# Changing a minibinder against a 2Fe-2S ferredoxin-type protein

The target is a 2Fe-2S ferredoxin-type domain-containing protein from Spirochaetota.

Target sequence: MIIDITVNNVLKQVQARSGDRLVDILRDELGLSSLQPDCRCGKCGRCFVFMDSRLVHSCLVPAFKAKGSTIGTYESIAESADAREILFAFEKAQCVPCAFCKTSKVMAVADLLARNPLPGKEEILDQLDMVSCSCSDPATLVDAVGIAAEMRNKRKFNRADK

Starting binder: QYFKLFANYFFGEDGYEDFLRFMENNSDDVEKFRKYMEENLDPEYIEDFGDEDYADVLKLVKSFL

All structures and binding effects here are computed estimates, untested by experiment.

## E47Q

Q: The starting binder is our first working design, and its loop residue E47 has no stable contact with the target. Estimate whether E47Q improves, impairs, or maintains binding.

A: It likely maintains binding. Glutamine finds no partner either, and binder D53 loses its backbone hydrogen bond to target S18. We keep E47.

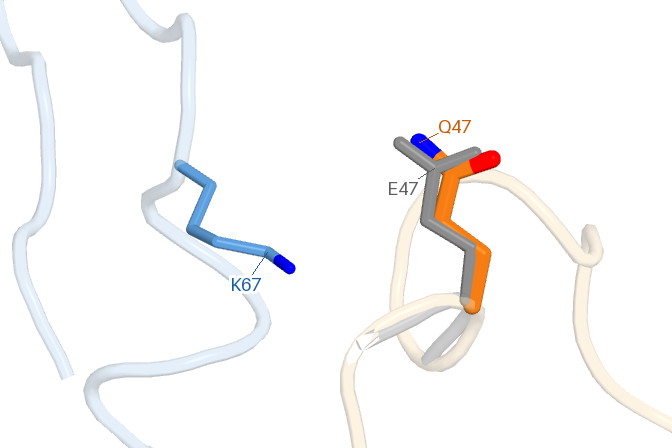
E47Q near target K67, with the old side chain gray, the new one orange and target residues blue. Only one of the repeated predictions is pictured each time, with dashes for its possible hydrogen bonds; the description keeps to bonds found in a majority of the models.

## F10Y

Q: Binder F10, in helix 1, lies against target P62 and F64, and its backbone hydrogen-bonds to target K65. What's the likely effect of F10Y?

A: Likely a loss in binding, so F10 stays. Tyrosine keeps the same contacts, but its added hydroxyl may be too bulky or polar for this hydrophobic patch.

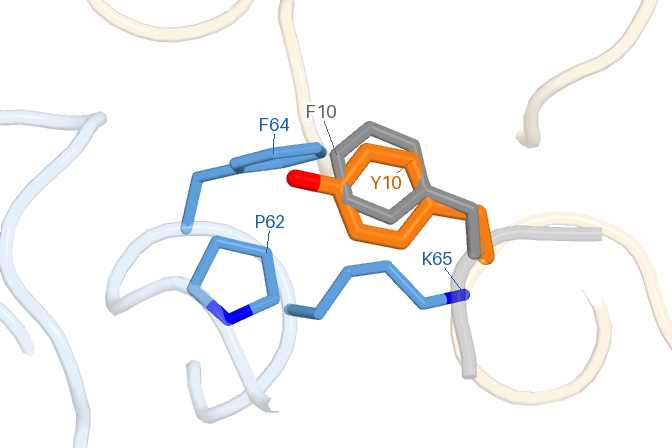
F10Y with target P62, F64 and K65.

## I46V

Q: Binder loop residue I46 rests against target F64. Does I46V bind more tightly or more loosely than the working design?

A: Neither; it is predicted to bind about as well. The shorter valine only grazes target F64, suggesting that this contact contributes little. We keep I46.

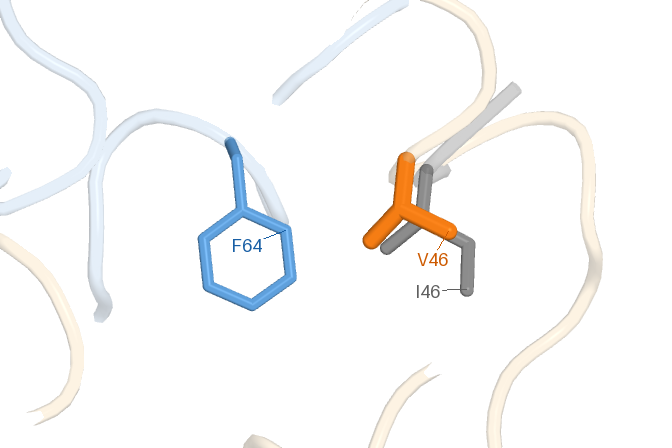
I46V with target F64.

## Q1S

Q: Q1, at the binder's N-terminus, makes no lasting target contact. Where does Q1S land relative to the working design?

A: Above it in predicted binding, and Q1S is carried forward. Serine also stays clear of the target, so contacts don't explain the gain.

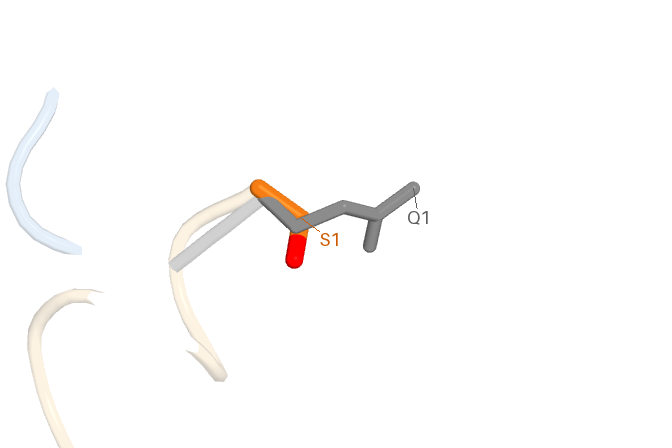
Q1S, with no target residue close enough to draw.

## D48S

Q: Binder loop residue D48 forms a salt bridge with target K67. Estimate whether D48S improves, impairs, or maintains binding.

A: It likely maintains binding. Serine gives up the bridge and just brushes target M1, while binder Y45 loses a backbone hydrogen bond to target K67. The bridge appears dispensable, though we keep D48.

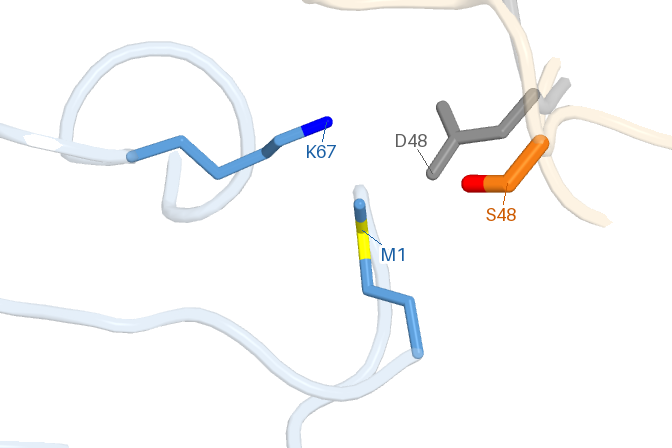
D48S with target M1 and K67.

## Y45W

Q: Binder loop residue Y45 touches target F64 and K65, with a backbone hydrogen bond to target K67. What's the likely effect of Y45W?

A: Likely no real change, so Y45 stays. Tryptophan keeps these contacts and also leans on target K67. That may be offset as binder I46 leaves target F64 and binder D48 loses its salt bridge.

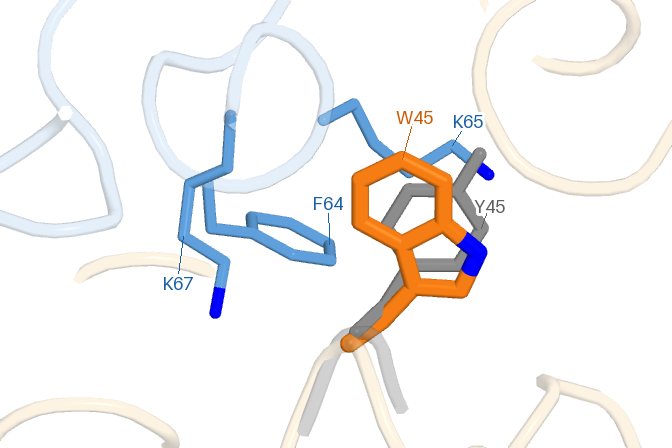
Y45W with target F64, K65 and K67.

## L41W

Q: Binder loop residue L41 sits against target F64. Does L41W bind more tightly or more loosely than the working design?

A: More loosely, by prediction, so we keep L41. Tryptophan still reaches target F64, but binder D53 loses its backbone hydrogen bond to target S18. E47Q lost that bond harmlessly, so crowding by the large ring seems a likelier cause.

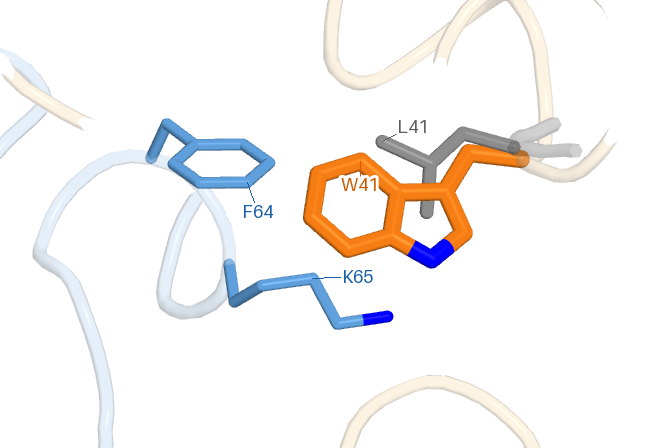
L41W with target F64 and K65.

## V57A

Q: Binder V57, in helix 4, contacts target S18 and F64. Where does V57A land relative to the working design?

A: Above it in predicted binding, and V57A is carried forward. Alanine trades those contacts for a backbone hydrogen bond to target S18. Binder F6 now meets target P62, and binder E47 forms a salt bridge with target K67. Binder Y45 swaps its hydrogen bond to that lysine for packing, while binder L41 and I46 draw away from target F64. The smaller side chain may let the binder settle into a better fit.

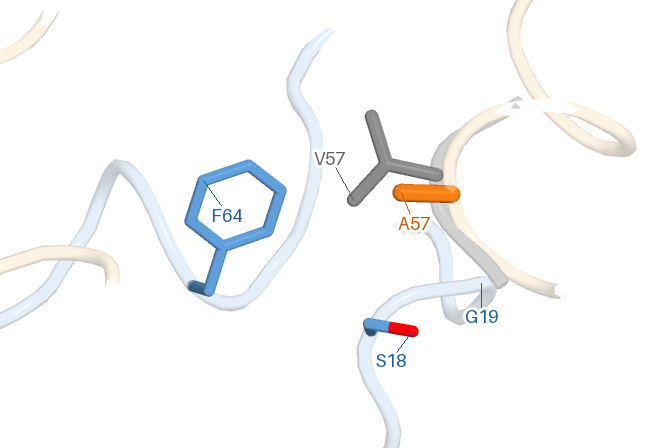
V57A with target S18, G19 and F64.

## Y2R

Q: Binder Y2, in helix 1, lies against target C41 and L60. Estimate whether Y2R improves, impairs, or maintains binding.

A: It likely improves binding, and Y2R is carried forward. Arginine touches the same residues, plausibly through its long hydrocarbon stem. Elsewhere, binder D56 gains a salt bridge with target R17, and binder A57 loses its bond to target S18. The source of the gain is unclear.

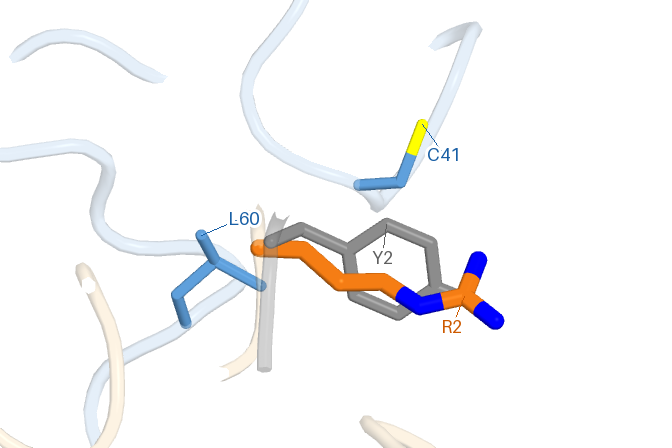
Y2R with target C41 and L60.

## L60P

Q: Binder L60, in helix 4, nestles against target G19 and P62. What's the likely effect of L60P?

A: Likely a large loss in binding, so the leucine stays. The mutant cannot be placed reliably on the target. Proline lacks leucine's reach and cannot donate a backbone hydrogen bond, so it probably both removes packing and disrupts the helix.

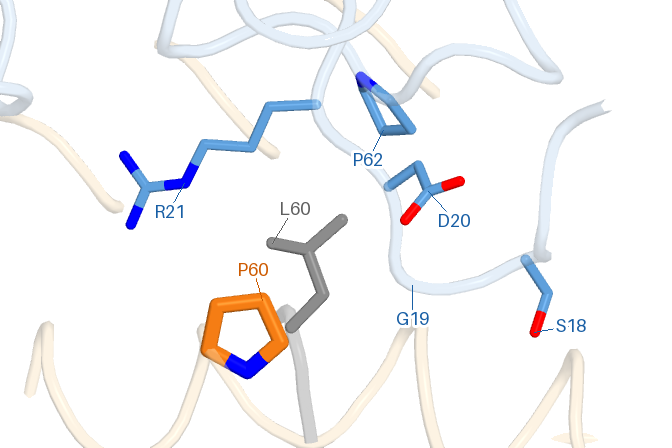
L60P laid onto the working design's pose, with target S18, G19, D20, R21 and P62.

## F10L

Q: Binder F10 now touches only target P62 and F64. Does F10L bind more tightly or more loosely than the working design?

A: More tightly, by prediction, and F10L is carried forward. Leucine leaves target P62 and contacts target F64 and K65. The backbones of binder L10 and Y9 both hydrogen-bond to that lysine. Together with F10Y, this suggests that a smaller nonpolar side chain lets the backbone approach more closely.

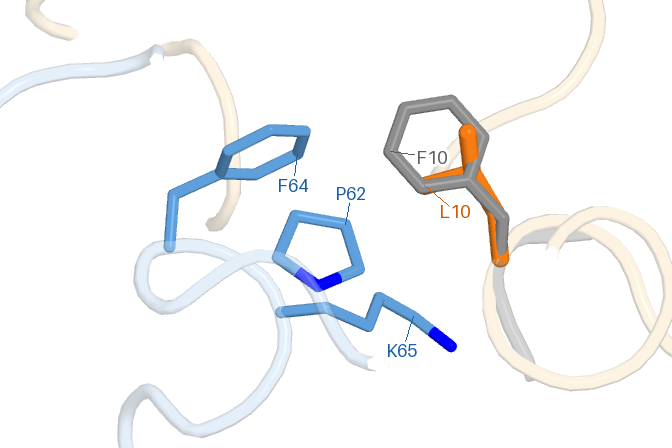
F10L with target P62, F64 and K65.

## Y45F

Q: Binder Y45 now rests against target F64, K65 and K67. Where does Y45F land relative to the working design?

A: On par in predicted binding, so Y45 stays. Phenylalanine keeps both lysine contacts but leaves target F64. Binder L5 loses contact with target H57, and binder Y9 loses a hydrogen bond to it. The hydroxyl at position 45 seems optional.

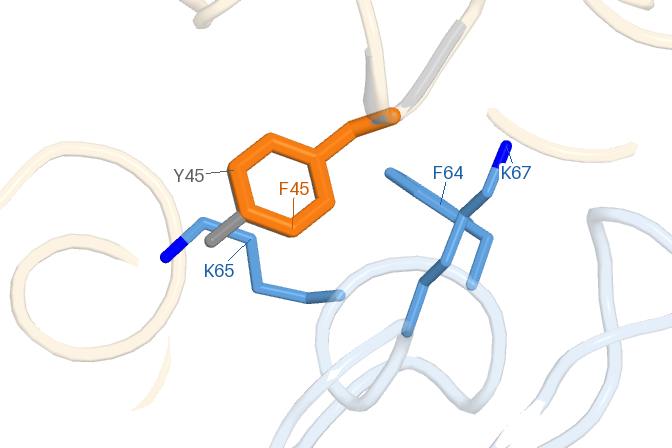
Y45F with target F64, K65 and K67.

## L60Q

Q: Binder L60 still lies against target G19 and P62. Estimate whether L60Q improves, impairs, or maintains binding.

A: It likely impairs binding severely, so the leucine stays. Glutamine touches target G19 and hydrogen-bonds to its backbone, but leaves target P62. Binder E44, Y45 and E47 lose their existing interactions with target K67, though Y45 gains a backbone bond to it. Glutamine suits helices, so this second loss points to a need for leucine's hydrophobic packing.

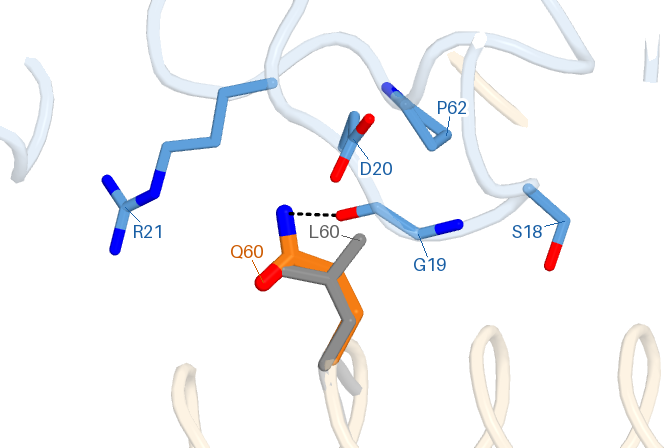
L60Q with target S18, G19, D20, R21 and P62.

## E44D

Q: Binder loop residue E44 hydrogen-bonds to target K67 through its backbone. What's the likely effect of E44D?

A: Likely no real change. Aspartate keeps the bond, which presumably does not depend on side-chain length. We keep E44.

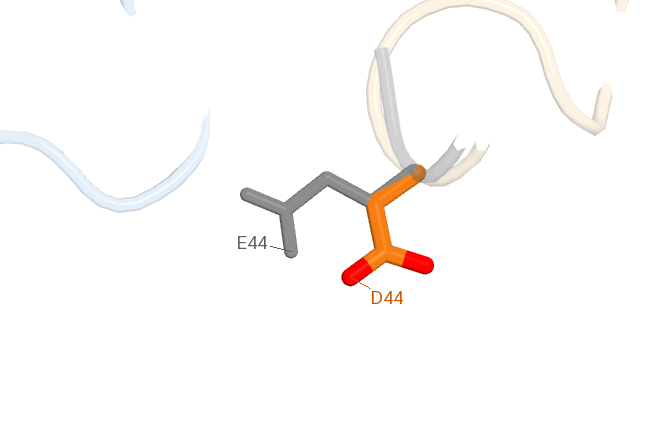
E44D, with no target residue close enough to draw.

## I46Y

Q: Binder I46 now only skims target F64. Does I46Y bind more tightly or more loosely than the working design?

A: Neither; predicted binding is about the same, so I46 stays. Tyrosine makes no stable target contact, and binder Y9 loses a hydrogen bond to target H57. As with valine, position 46 appears peripheral.

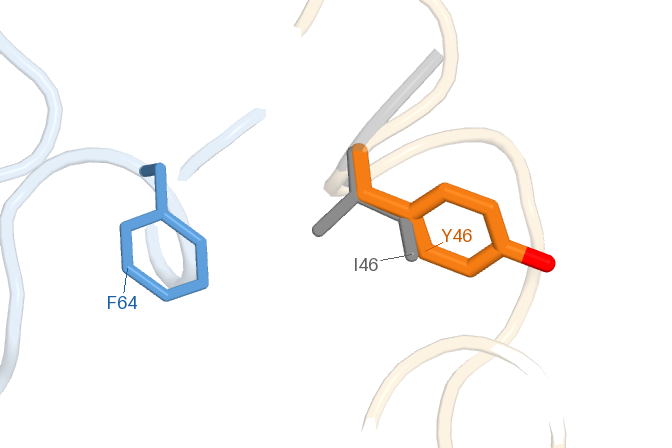
I46Y with target F64.

## E47K

Q: Binder E47 now forms a salt bridge with target K67. Where does E47K land relative to the working design?

A: On par in predicted binding, so E47 stays. The new lysine brings a positive charge close to target K67, but binder E44 moves in to touch it and form a salt bridge, perhaps compensating.

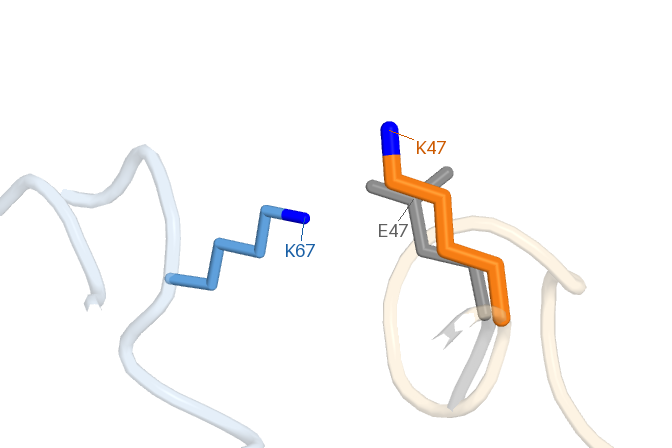
E47K with target K67.

## The final design

The best design is Q1S+Y2R+F10L+V57A, predicted to bind far better than the start, with a confidently modeled interface.

Final binder: SRFKLFANYLFGEDGYEDFLRFMENNSDDVEKFRKYMEENLDPEYIEDFGDEDYADALKLVKSFL

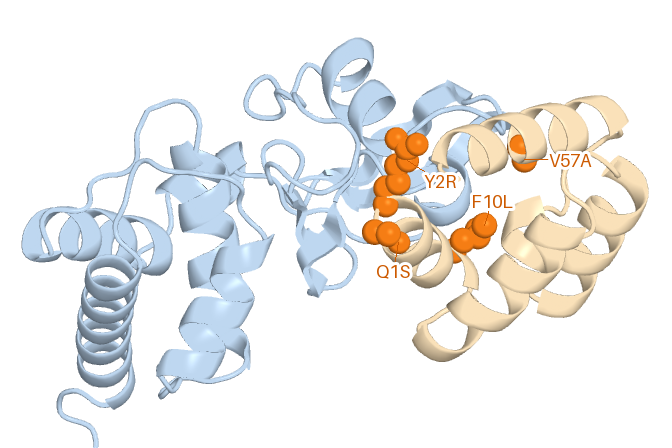
The final complex, with the target pale blue, the binder pale orange and changed side chains as orange spheres.

## What the target wants

The predictions favor hydrophobic cover over target L60, P62 and F64. Binder L5, F6, Y9, M37, F49 and F64 provide much of it, with Y9 also hydrogen-bonding to target H57, though none of these is varied here.

Among the binder positions tested, 60 is the most sensitive, favoring leucine against target G19 and P62. Position 10 favors leucine over an aromatic ring beside target F64 and K65. Position 57 favors a small alanine near target S18, and position 2 favors arginine over tyrosine beside target C41 and L60. Serine is preferred at position 1, for no evident reason.

The binder loop from 44 to 48, near target K67, is forgiving: each aromatic tried suits position 45, and no single salt bridge appears essential. The changes to avoid, by these predictions, are proline or glutamine at binder position 60, tyrosine at 10 and tryptophan at 41.